# Mutating a minibinder against a pRiA4b Orf3-like protein

The target, a plasmid pRiA4b Orf3-like domain-containing protein from Flavobacteriales: MEKAFKFRVLIDTAEKQDVFRDIELKNNNSFLDLHNQIQEAFGFDNSEMASFYLSNEDWERGEEIALMDMGAGKQGPSRLMEDTAIHDIVEDQKQKILYVFDFLRMWTFFVEVAEIRDAEKNEEFPKISLSYGEAPDQNSKTAEDLFGTMNAYPDDDDSEKSDFDEPFEEEL

The starting design, a 71-residue minibinder: PARITREEFREVAEAFGAETREEASRLRYIIAYALFRKAPPDEDGRPSDRYSRETIREVVAELKEAARRRR

The binder's second helix lay across a largely hydrophobic patch formed by target Y53, V100, F103, L104 and M106, bordered by acidic E48 and E64. Two further target loops flanked the binder, one carrying L146 and F147, the other M70 through Q75. All structures and binding outcomes here were computed, and none was measured.

Each round was compared with the parent, meaning the best design up to that point.

## Round 1: R3→K + A32→G + R37→Y + L63→A

Binder R3 grazed the target loop around D145, A32 touched target L104, R37 formed a salt bridge with target E64, and L63 met target A72. The predicted verdict was destabilizing for binding, and the parent stayed.

The variant could not be placed reliably on the target. Glycine may have loosened helix 2 and tyrosine cannot form a salt bridge, but no single mutation could be blamed.

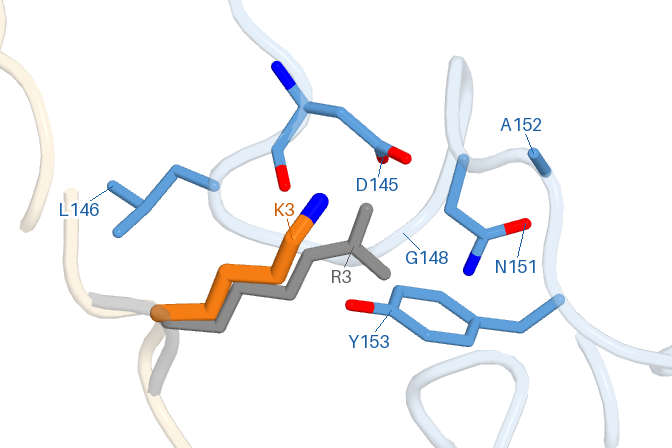
R3→K laid onto the parent's pose near target D145, L146 and G148, with the old side chain gray, the new one orange and target residues blue. Only one of the repeated predictions is pictured each time, with dashes for its possible hydrogen bonds; some don't hold up in repeat predictions, and the text doesn't count them.

## Round 2: E7→R

Binder E7, in helix 1, had no steady contact with the target. Arginine left predicted affinity about unchanged and was not kept. It formed a salt bridge with target D165, perhaps too exposed to water to add much.

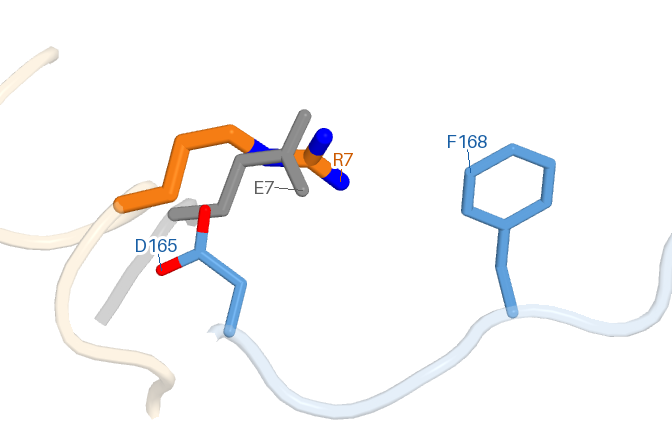
E7→R with target D165 and F168.

## Round 3: D49→N

Binder loop residue D49 rested against target M106 and E144, putting two negative charges close together. Adding D49→N was expected to make binding tighter, and the variant became the parent.

N49 kept both contacts and hydrogen-bonded to the backbone of target L104, while the pose shifted and binder P47 left target L98. Asparagine resembles aspartate without the charge, so relief of repulsion was the likely benefit.

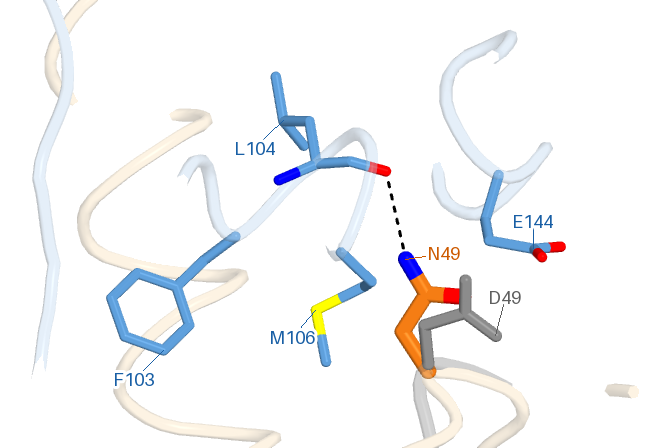
D49→N with target L104, M106 and E144.

## Round 4: R37→Q

Binder R37, in helix 2, paired with target E64 and hydrogen-bonded to the backbone of target Q75. With glutamine introduced, modelled binding held steady, and the parent stayed.

In a shifted pose, Q37 hydrogen-bonded to target Y53 and E64, possibly compensating for the salt bridge. Binder N49 lost its bond to target L104, which fit the idea that charge removal mattered more in round 3.

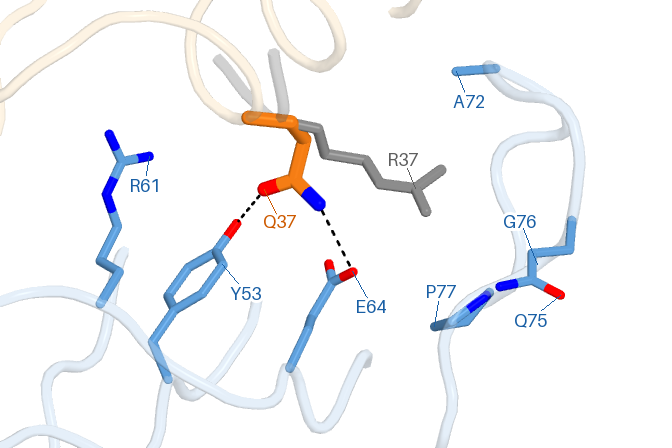
R37→Q with target Y53, E64 and Q75.

## Round 5: E14→D

Binder E14, in helix 1, only brushed target F168. The change was computed to be neutral for binding and was dropped. The shorter aspartate made no steady contact, suggesting there had been little to lose.

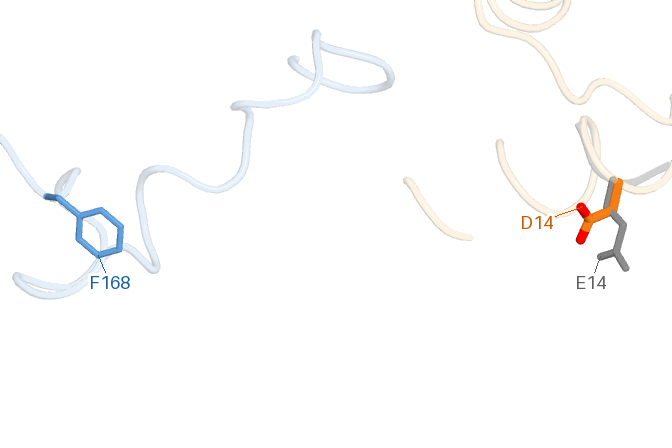
E14→D with target F168.

## Round 6: P47→A

Binder loop residue P47 lay against target strand residue T108. Alanine raised predicted affinity and was carried forward.

A47 touched target V100 and M106 and made a backbone hydrogen bond to T108, while binder R70 gained contact with target G71. Alanine has the backbone NH and flexibility that proline lacks, which may have seated the loop better in this particular parent.

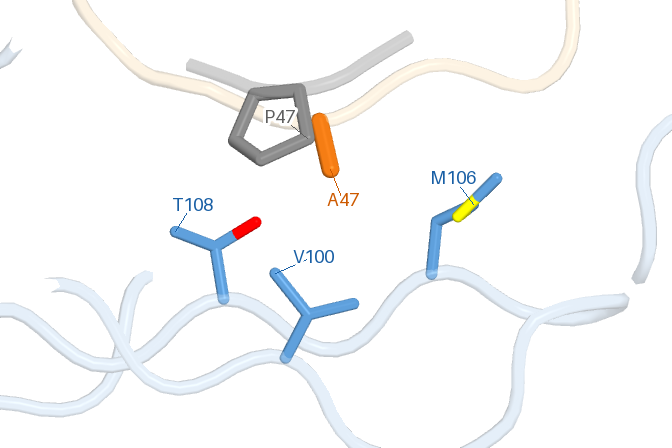
P47→A with target V100, M106 and T108.

## Round 7: R3→Q + Y33→F + L35→A + Y51→R

Binder R3 now formed a salt bridge with target D145. Binder Y33 sat among target M49, M70, A72 and F103 and hydrogen-bonded to E64. Binder L35 touched target L146, and binder Y51 skimmed target M106 and L146. Adding these mutations was expected to make binding far weaker, so the parent stayed.

No dependable pose emerged. Removing a charge, a hydroxyl and a hydrophobic contact together probably undermined several attachments, though their shares could not be separated.

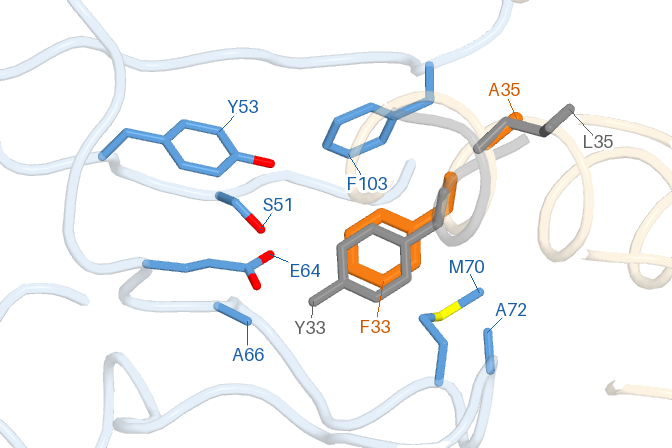
Y33→F + L35→A with target Y53, E64, M70 and F103.

## Round 8: E7→R

This mutation recurred in the newer parent, where binder E7 still lacked a steady partner. With it introduced, predicted binding stayed level, and it was not kept. R7 found no lasting contact this time, suggesting that its earlier salt bridge was incidental.

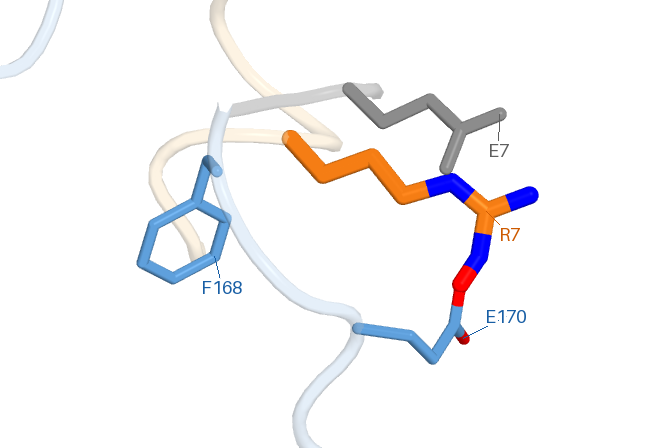
E7→R with target F168 and E170.

## Round 9: P41→Y

Binder loop residue P41 made glancing contact with target R61. The computed verdict was destabilizing for binding, and proline stayed.

Y41 lay against target E60 and R61 and hydrogen-bonded to the latter's backbone, but binder A47 lost its bond to target T108. Proline may have held the loop in a shape worth more than the added contacts.

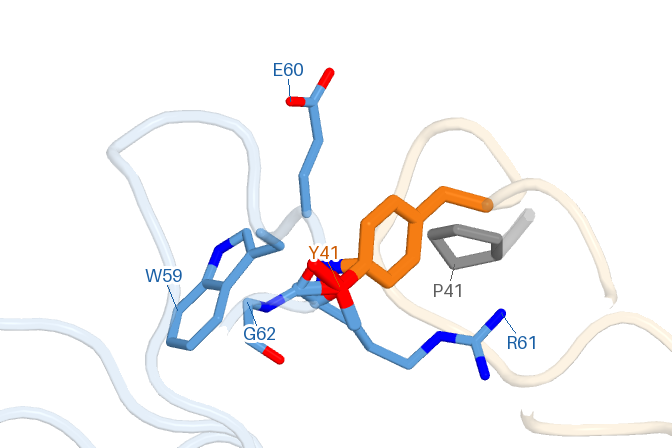
P41→Y with target W59, E60 and R61.

## Round 10: I30→L + A34→L + E43→P + A66→V

In binder helix 2, I30 touched target A72 and A34 only just reached it. Binder loop residue E43 brushed target D58, and A66 in helix 3 met target G73. Together the mutations raised predicted affinity, and all four entered the parent.

L30, L34 and V66 each touched target A72 and between them covered M70, G73 and K74, while P43 had no steady contact. Fuller packing around this target loop was a plausible cause, although proline might also have helped by stiffening the binder.

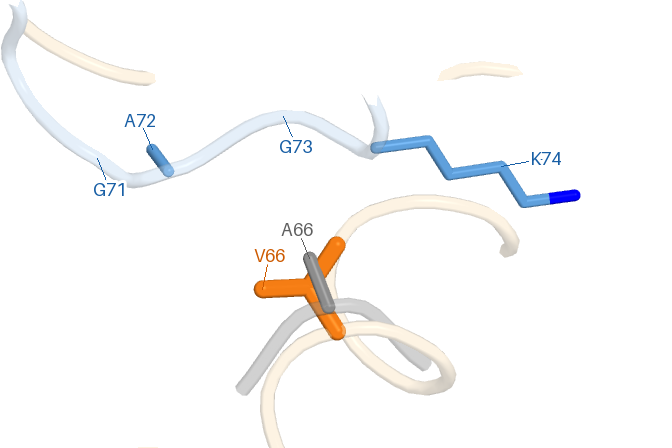
A66→V with target A72, G73 and K74.

## Round 11: R57→E

Binder R57, in helix 3, had no regular target partner. Reversing its charge was expected to make little difference to binding, and the parent stayed. E57 made no steady contact either, probably lying too far away to matter.

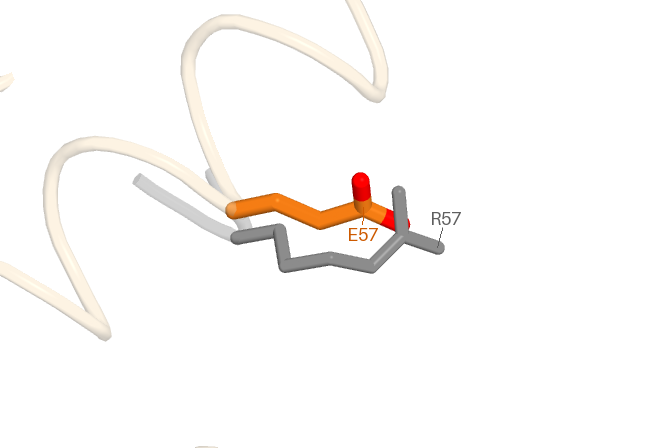
R57→E, with no target residue near enough to draw.

## Round 12: A47→P

Binder A47 touched target M106 and made a backbone hydrogen bond to target T108. With proline restored, modelled binding held steady, so alanine stayed.

P47 touched both residues without that bond. Some contacts elsewhere disappeared, but binder G45 gained a backbone hydrogen bond with target W59, and binder E65 a salt bridge with target K74. These trades may have cancelled, suggesting that alanine's advantage depended on the surrounding sequence.

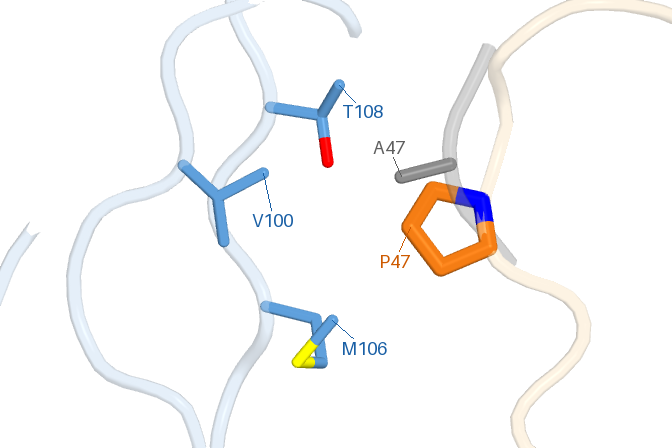
A47→P with target V100, M106 and T108.

## Round 13: F36→Y + P41→D + R50→M + L63→Y

Binder F36 nestled among target Y53, R61, V100, F103 and M106. Binder P41 touched target E60, R50 paired with target E144, and L63 met target A72. The set was predicted to destabilize binding and was discarded.

Y36 kept the same partners and D41 gained a salt bridge with target R61, but M50 lost the E144 pairing and Y63 only grazed the target. Those losses, a hydroxyl in hydrophobic surroundings or a loop loosened without P41 could each have contributed.

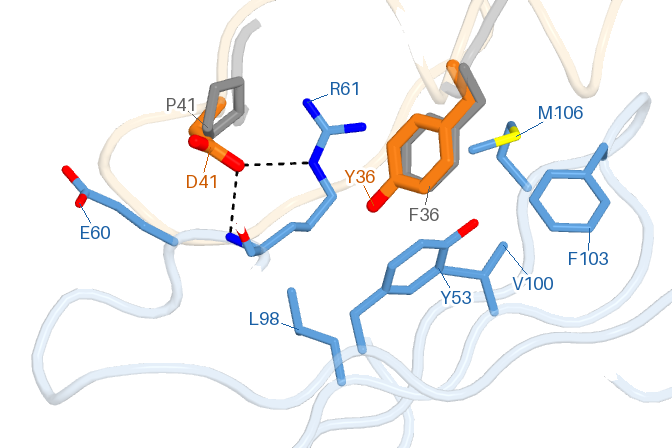
F36→Y + P41→D with target Y53, E60, R61 and F103.

## Round 14: I4→T

Binder I4, near the N-terminus, lay against target L146, F147 and M150 and shared a backbone hydrogen bond with L146. Threonine sharply lowered predicted affinity, and isoleucine stayed.

The pose shifted, T4 held no steady contact, and binder R3 lost its grip on target D145, L146 and G148. Both side chains are beta-branched, but threonine is smaller and polar, so isoleucine's hydrophobic bulk probably anchored this whole segment.

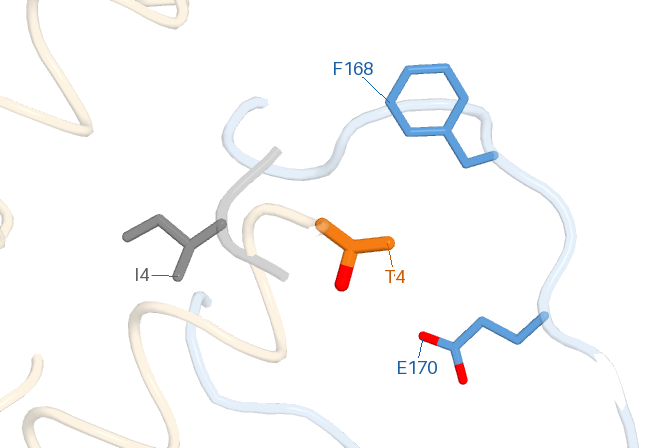
I4→T, with the parent laid onto the new pose near target F168 and E170.

## Round 15: R3→W + T5→S + F36→E + D44→L

Binder R3 paired with target D145, and F36 occupied the hydrophobic patch. Binder T5 skimmed target M150, while D44 lightly touched target D58, W59 and F110. Adding these mutations was expected to make binding far weaker, and none was kept.

The variant's position on the target was uncertain. Putting glutamate's charge into the hydrophobic patch was the leading suspect, though it was never tested alone.

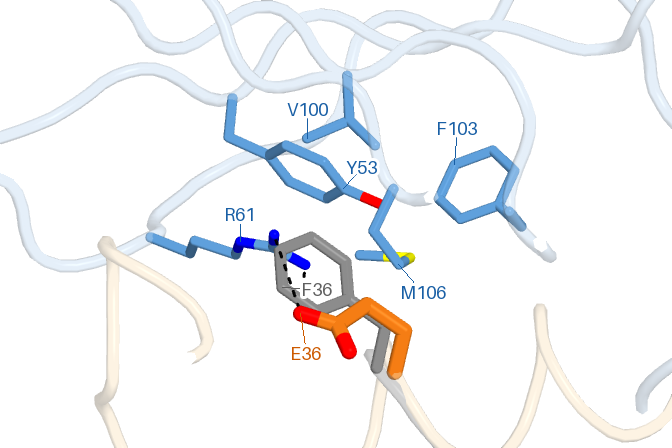
F36→E with target Y53, V100, F103 and M106.

## Round 16: P1→G + E19→R + Y29→K + A47→P

Binder P1 and E19 had no steady partners. Binder Y29, in helix 2, hydrogen-bonded to target E48 and touched L104, while binder A47 engaged target M106 and T108. With these mutations introduced, predicted binding tightened, and the variant became the parent.

K29 formed a salt bridge with target E48 and still touched L104. P47 met target M106 and T108, binder G45 again bonded to target W59, and G1 and R19 stayed unengaged. Since A47→P alone had been neutral, the salt bridge was a likely contributor, though a more positive binder might also have suited this acidic target.

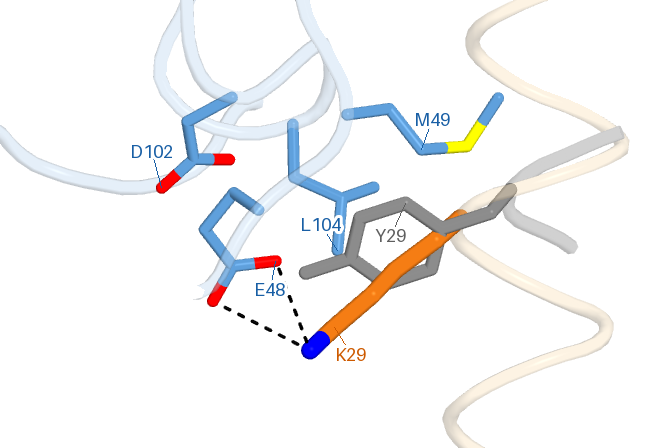
Y29→K with target E48, D102 and L104.

## Round 17: D44→G

Binder loop residue D44 lay at the edge of contact with target D58, W59 and F110. The predicted verdict was neutral for binding, and the parent stayed. G44 gained a backbone hydrogen bond with target D58 while binder L35 lost touch with target L146, possibly an even exchange.

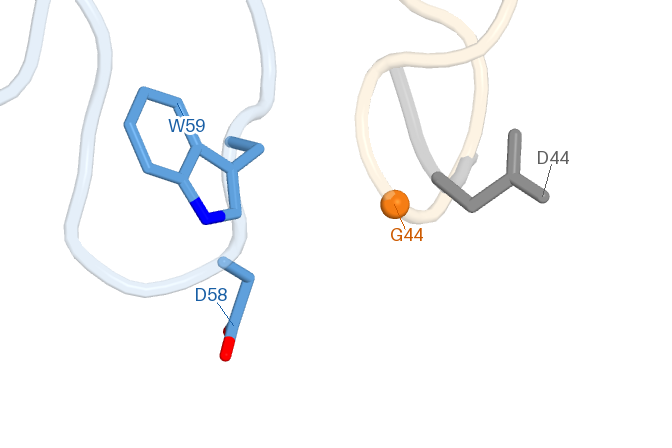
D44→G with target D58 and W59.

## The final design

The best design overall came from round 16: GARITREEFREVAEAFGARTREEASRLRKLIAYLLFRKAPPDPDGRPSNRYSRETIREVVAELKEVARRRR

It carried P1→G + E19→R + Y29→K + I30→L + A34→L + E43→P + D49→N + A66→V, with position 47 back at proline. Its predicted binding was far better than the starting design's, and its interface was modelled with confidence.

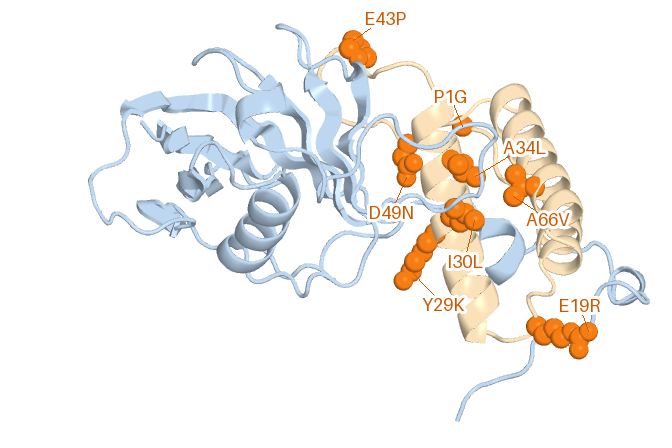
The final complex, with the target pale blue, the binder pale orange and side chains that differ from the start as orange spheres.

## What this target wants from a binder

The predictions favored two hydrophobic anchors: binder I4 against the target's L146–F147 loop, and helix 2, with aromatic Y33 and F36, against the patch around target F103. The evidence for I4 came from a single mutation, whereas that for the aromatics rested on contacts and grouped mutations. Binder L30, L34 and V66 were favored as part of a set, supplying aliphatic side chains around target A72.

Around these anchors, the predictions favored side chains compatible with the target's acids, most clearly neutral asparagine at binder position 49 beside target E144. The best design also paired binder R3, K29, R37 and R46 with target D145, E48, E64 and D12, respectively, although glutamine served about as well at 37. In the binder's long loop, proline was preferred at 41, while either alanine or proline could serve at 47.

The predictions argued against a small polar residue at binder position 4, an acid at 49, tyrosine at 41 and, less certainly, a charge at 36. The mutations tried at peripheral positions 7, 14 and 57 offered no predicted gain, even when one added a salt bridge.